Client: The target is putative odorant binding protein 28, from Endopterygota: MKIFVIVALCAVAVYAEENEVLKQYERDCMTENGIDPTVQDPKNLTLEDGNCYYACYFKKFGIIKEDGSYDVAAIKEKYSKPNSVEAVQKKLDEITQTYCQDKVGNHCNLAACLSKISKEQWKI

The starting nanobody, numbered sequentially along its chain, is: QVQLVESGGGLVQAGGSLRLSCAASGFTSPIYAMAWYRQAPGKEREWVAAIITSSGSTKYADSVKGRFTISRDNAKNTVYLQMNSLKPEDTAVYYCYVYSRRSYWGQGTQVTVSA

Predicted starting complex, target first:
Amino acid sequence: MKIFVIVALCAVAVYAEENEVLKQYERDCMTENGIDPTVQDPKNLTLEDGNCYYACYFKKFGIIKEDGSYDVAAIKEKYSKPNSVEAVQKKLDEITQTYCQDKVGNHCNLAACLSKISKEQWKI
Amino acid sequence: QVQLVESGGGLVQAGGSLRLSCAASGFTSPIYAMAWYRQAPGKEREWVAAIITSSGSTKYADSVKGRFTISRDNAKNTVYLQMNSLKPEDTAVYYCYVYSRRSYWGQGTQVTVSA
Repeated sequence: MKIFVIVALCAVAVYAEENEVLKQYERDCMTENGIDPTVQDPKNLTLEDGNCYYACYFKKFGIIKEDGSYDVAAIKEKYSKPNSVEAVQKKLDEITQTYCQDKVGNHCNLAACLSKISKEQWKI
Repeated sequence: QVQLVESGGGLVQAGGSLRLSCAASGFTSPIYAMAWYRQAPGKEREWVAAIITSSGSTKYADSVKGRFTISRDNAKNTVYLQMNSLKPEDTAVYYCYVYSRRSYWGQGTQVTVSA
């Protein structure tokens, strides 16, 4: 049995294709962040440094709080139920420090960095 | 209890300088980054500058490069923003930001730059 935190963070665009509410989140966050949703595909975005598309999307999806911090309890409950909150927090810390440590001073850049981390790397 | 206490805001004429401070206390996990954001009336909050604590690396938004300097006093867990050559468009509430396993925000300090 493979239980993946990554399913939440990386699979969001795929899941959104099958869910009209999540498609609306994509369009809203693209528009708010200067990305034309009629021209670009949310599954294959190239973002300028500092763009807040992923922070916006993660907030609407319920894994980032309004202040930009990660809601680990919500992540555990929605996407990693077998694991403890502490285990989910530890994985998030590990990934952040290993792959995204130079992004932690900008919450939008951190979200963009975390969105690119493969599901294999998120495995607990 | 985590606290972020900003100070140093105020009113200054264009071309002037201000130095903002943010004292961080109550953290039980390492502080990985300290930063400043700002929010002008009617605008979205925007990132201004950051310092990564492990490397001392600094980064700046293009709009403030060459005018603002972020620095940190490791012994006091205090981050500073030296703001020189201030312009009316720098008028905003400035927020201290700290990353330590999660994000923390200060309450903000007002900076007003008059023409």

Consultant: All structures and binding outcomes here are computed predictions, and none has been measured.

Client: What does Y99E, in the binder's CDR3, do?

Consultant: It makes a far poorer predicted binder than the starting design, our baseline. Y99 lies against the target's T96, V104 and L110, whereas the glutamate design has no reliable placement on the target. A negative charge probably suits this largely nonpolar patch badly.

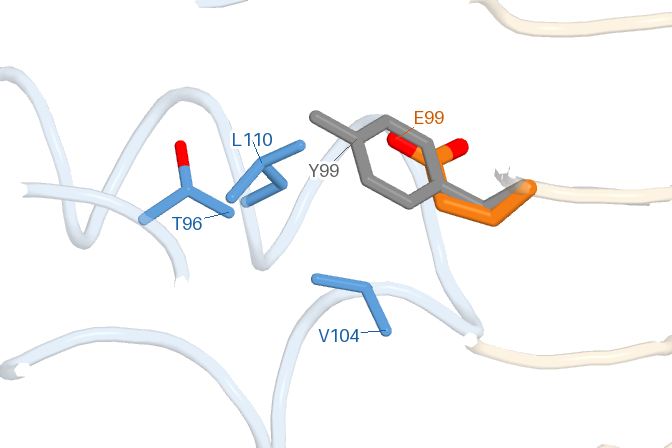
Y99E overlaid on the baseline pose, with the old side chain gray, the new one orange and target residues T96, V104 and L110 blue. In every panel, a dashed line is a polar contact in that particular model; a bond that most other predictions lack is treated as absent in the text.

Client: What about S103H, also in CDR3?

Consultant: It ranks far worse. Serine rests against the target's S69. Histidine keeps that contact, adds packing and a hydrogen bond to the backbone of target G68, and brings new hydrogen bonds elsewhere, while binder W105 loses its packing on target H107. These contacts don't explain so large a drop.

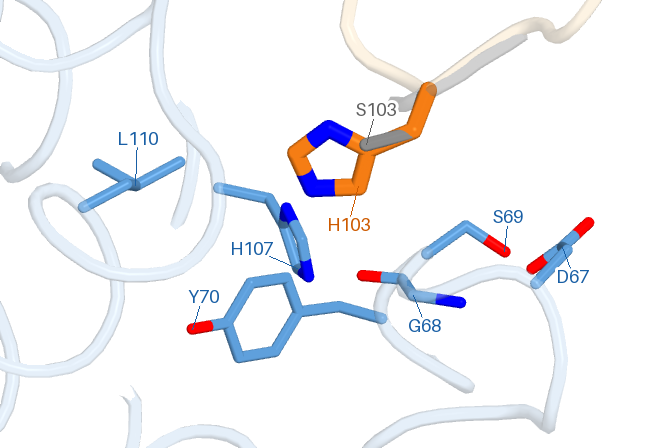
S103H beside target residues D67, G68, S69, Y70, H107 and L110.

Client: How does Y99F fare?

Consultant: Predicted binding is much weaker. The ring still meets the target's V104 and L110, but contact with T96 disappears, as does the packing of binder W105 against target H107. Only a hydroxyl has been removed, which suggests that it helps tyrosine span or sit properly on this patch.

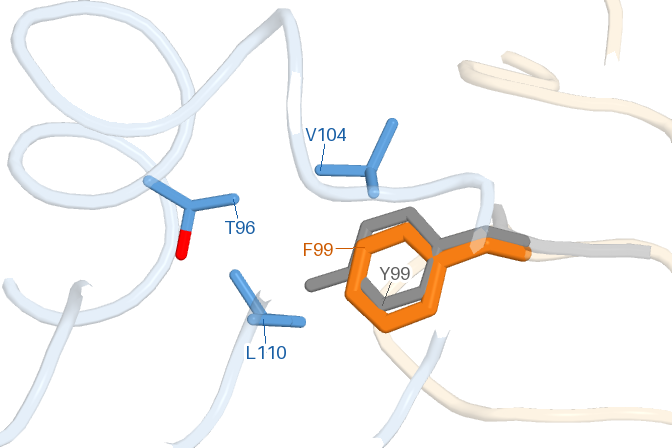
Y99F with target residues T96, V104 and L110.

Client: And A33F, in CDR1?

Consultant: That design ranks far below the baseline. Alanine's methyl group sits against the target's V104, and with phenylalanine no convincing complex emerges. There is probably too little room for a ring.

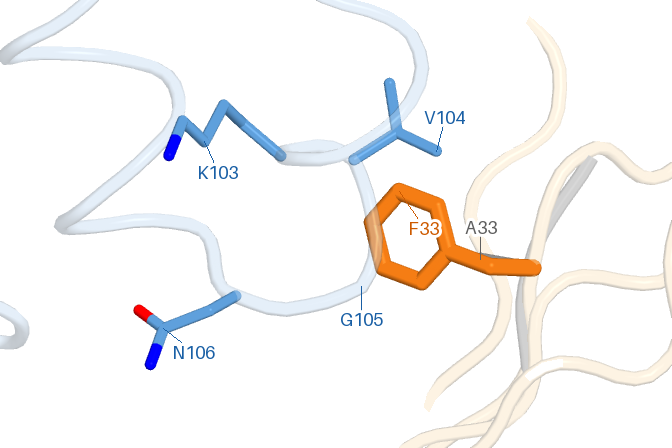
A33F overlaid on the baseline pose, near target residues K103, V104, G105 and N106.

Client: What happens with R101V in CDR3?

Consultant: It is a much poorer predicted binder. Arginine lies along the target's helical Q89 and D93 and forms a salt bridge with D93. Valine, short and uncharged, hardly reaches either, and binder K59 also loses its hydrogen bond to the backbone of target D102. Both reach and charge probably matter here.

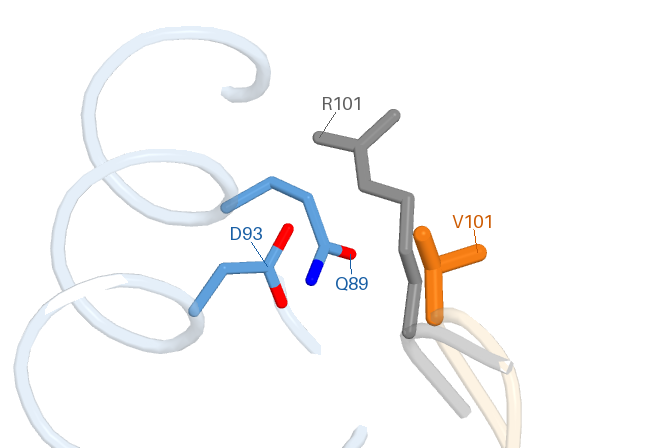
R101V with target residues Q89 and D93.

Client: How about Y32D, in CDR1?

Consultant: Predicted binding is far weaker. Tyrosine leans on the target's Q97, while the aspartate design finds no dependable binding position. A short, negatively charged side chain may be unwelcome here.

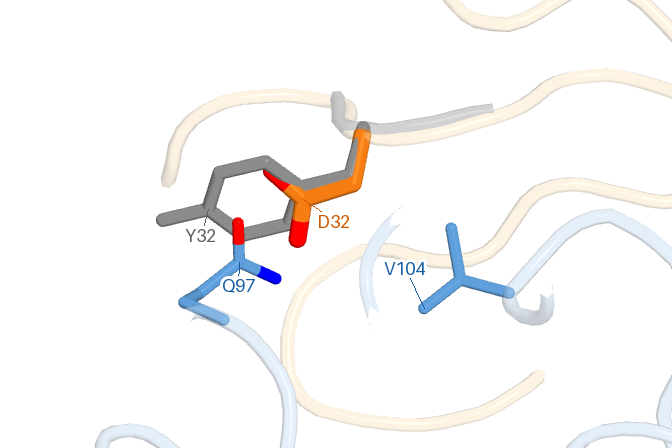
Y32D overlaid on the baseline pose, near target residues Q97 and V104.

Client: And Y32R at the same position?

Consultant: This ranks better and becomes the baseline. Arginine gives up tyrosine's packing and only grazes the target's Q97 and V104. Elsewhere, binder R102 gains a hydrogen bond to target S69, so the benefit may be indirect. Binder W105 also stops packing on target H107, which suggests that this loss alone doesn't account for the earlier drops.

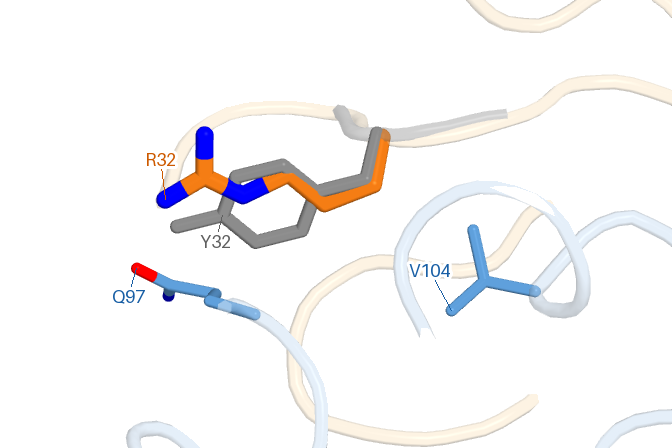
Y32R with target residues Q97 and V104.

Client: With Y32R carried forward, what does Y99L do?

Consultant: It ranks far worse. Tyrosine's contacts with target T96, V104 and L110 give way to a complex that cannot be placed with confidence. Leucine is nonpolar but shorter and branched, so hydrophobicity alone seems insufficient.

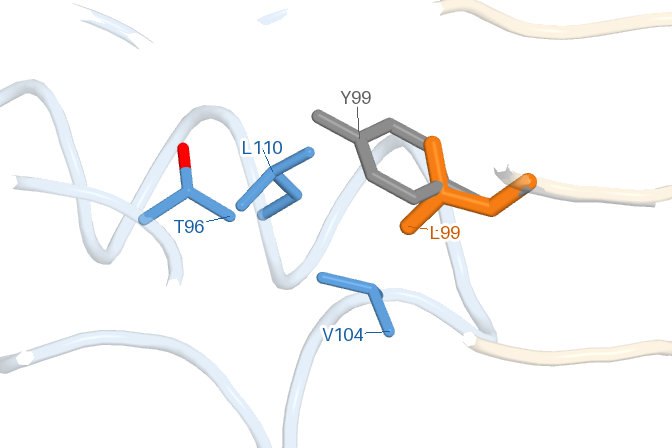
Y99L overlaid on the baseline pose, near target residues T96, V104 and L110.

Client: What about A33L?

Consultant: The result is a far poorer predicted binder. Where alanine fits against target V104, leucine yields no trustworthy arrangement. As with phenylalanine, crowding is the likely cause.

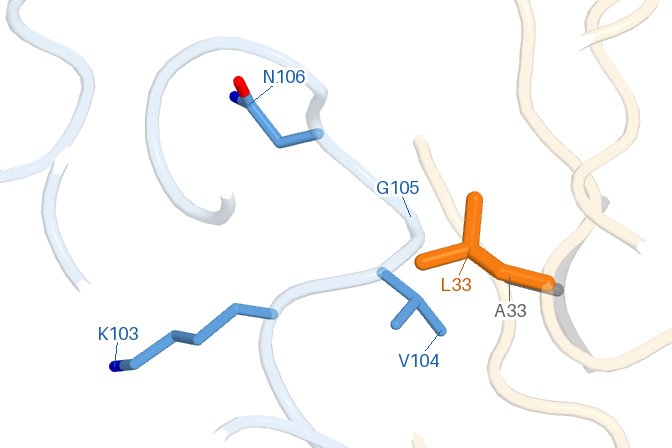
A33L overlaid on the baseline pose, near target residues K103, V104, G105 and N106.

Client: How does A50T, in CDR2, compare?

Consultant: Predicted binding is much weaker. A50 nestles against the target's G105, and with threonine the binding position becomes uncertain. Glycine lets a partner approach its backbone closely, so even a small branched side chain may be too much.

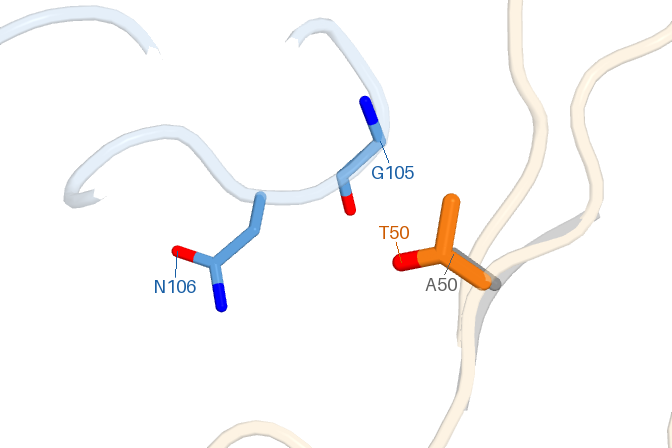
A50T overlaid on the baseline pose, near target residues G105 and N106.

Client: What does Y99H give?

Consultant: A design that ranks far worse. It has no well-defined fit to replace tyrosine's packing on target T96, V104 and L110. Histidine is aromatic, but probably too small and polar to cover the same surface.

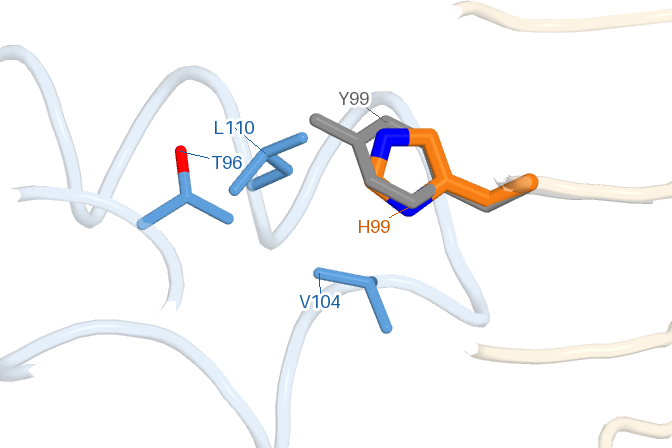
Y99H overlaid on the baseline pose, near target residues T96, V104 and L110.

Client: And the mutation S103R?

Consultant: It is a much poorer predicted binder. In the baseline, S103 touches target S69 and hydrogen bonds to it through its own backbone. With arginine, no credible complex is predicted, perhaps because a long, charged side chain is hard to accommodate beside this target loop.

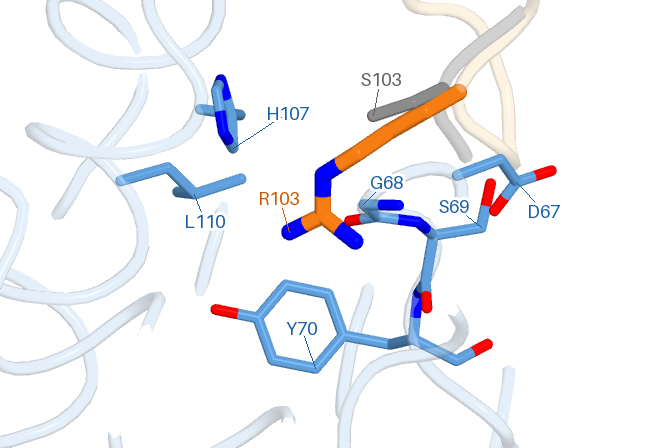
S103R overlaid on the baseline pose, near target residues D67, G68, S69, Y70, H107 and L110.

Client: What about S103I?

Consultant: Predicted binding is stronger, making Y32R+S103I the baseline. Isoleucine keeps the packing and backbone hydrogen bond with target S69 and extends onto G68. Binder Y97 gains a hydrogen bond to the backbone of target V104, while binder R102 loses its bond to S69. A compact nonpolar side chain seems to suit this loop. Histidine also reaches G68, so that contact alone is not enough.

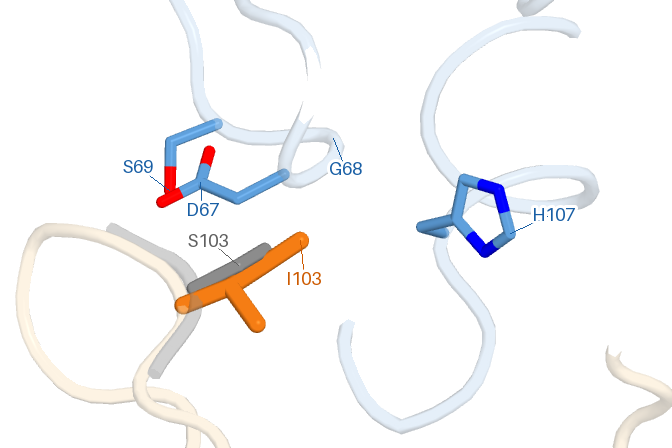
S103I with target residues D67, G68, S69 and H107.

Client: From there, how does R32L do?

Consultant: It ranks about the same, and the baseline keeps arginine. Leucine settles against target Q97, which arginine only brushes, but the closer contact brings no clear predicted gain. A positive charge doesn't appear essential here.

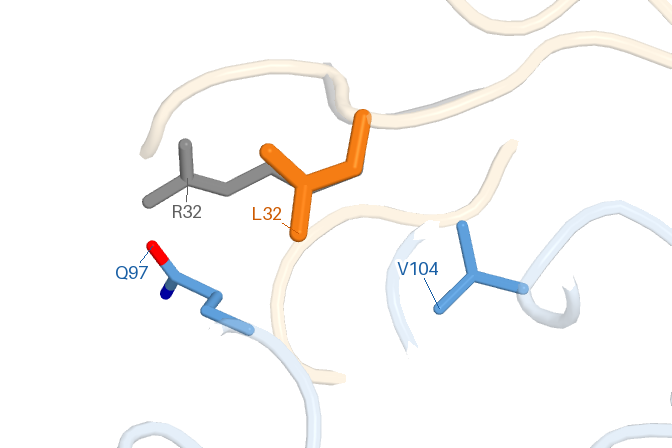
R32L with target residues Q97 and V104.

Client: What happens with I103Q?

Consultant: Predicted binding becomes far weaker. Glutamine still contacts target S69 and hydrogen bonds to that residue's backbone, but isoleucine's packing on G68 is gone. A flexible polar side chain is probably a poor substitute for that nonpolar fit.

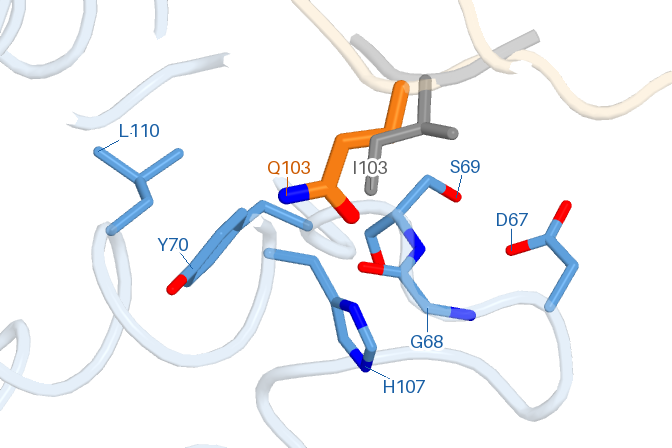
I103Q beside target residues D67, G68, S69, Y70, H107 and L110.

Client: And R32K?

Consultant: Predicted binding is essentially unchanged, so arginine stays. Lysine retains the positive charge and turns a glancing contact with target Q97 into a hydrogen bond. As with leucine, engaging Q97 more closely seems to add little.

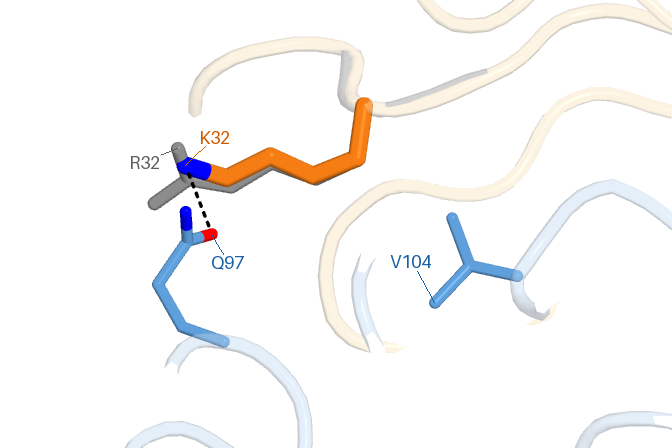
R32K with target residues Q97 and V104.

Client: Which design is best overall?

Consultant: Y32R+S103I, which ranks far better than the starting design and has a confidently predicted interface. Its sequence is: QVQLVESGGGLVQAGGSLRLSCAASGFTSPIRAMAWYRQAPGKEREWVAAIITSSGSTKYADSVKGRFTISRDNAKNTVYLQMNSLKPEDTAVYYCYVYSRRIYWGQGTQVTVSA

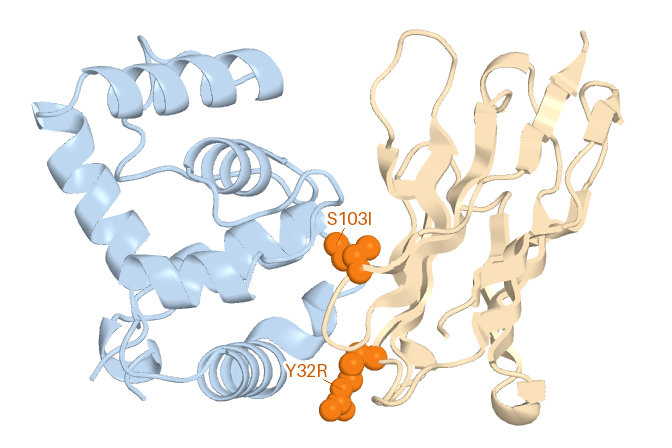
The whole final complex, with the target pale blue, the binder pale orange and the Y32R+S103I side chains as orange spheres.

Client: So what does this target want from a binder?

Consultant: The predictions favor a close fit around the target's V104 and G105, with small alanines at binder positions 33 and 50. They favor tyrosine at 99, spanning target T96, V104 and L110, where even phenylalanine falls well short. Arginine is favored at 101, and in the final model it forms salt bridges with target E86 and D93. At binder position 103, isoleucine suits the target's G68 and S69 best among the residues tried. Position 32 is more tolerant, with arginine, lysine and leucine ranking alike.

Other binder residues complete the modelled interface, though no mutation tests them. Y37 meets target H107, W47 meets G105 and N106, I52 meets D102, Y97 meets V104 and G105, and both R102 and W105 engage D67.

On the binder, the predictions argue against added bulk at 33 or 50, replacing Y99, a short neutral residue at 101, aspartate at 32, and large polar or charged side chains at 103, even when they offer a new hydrogen bond.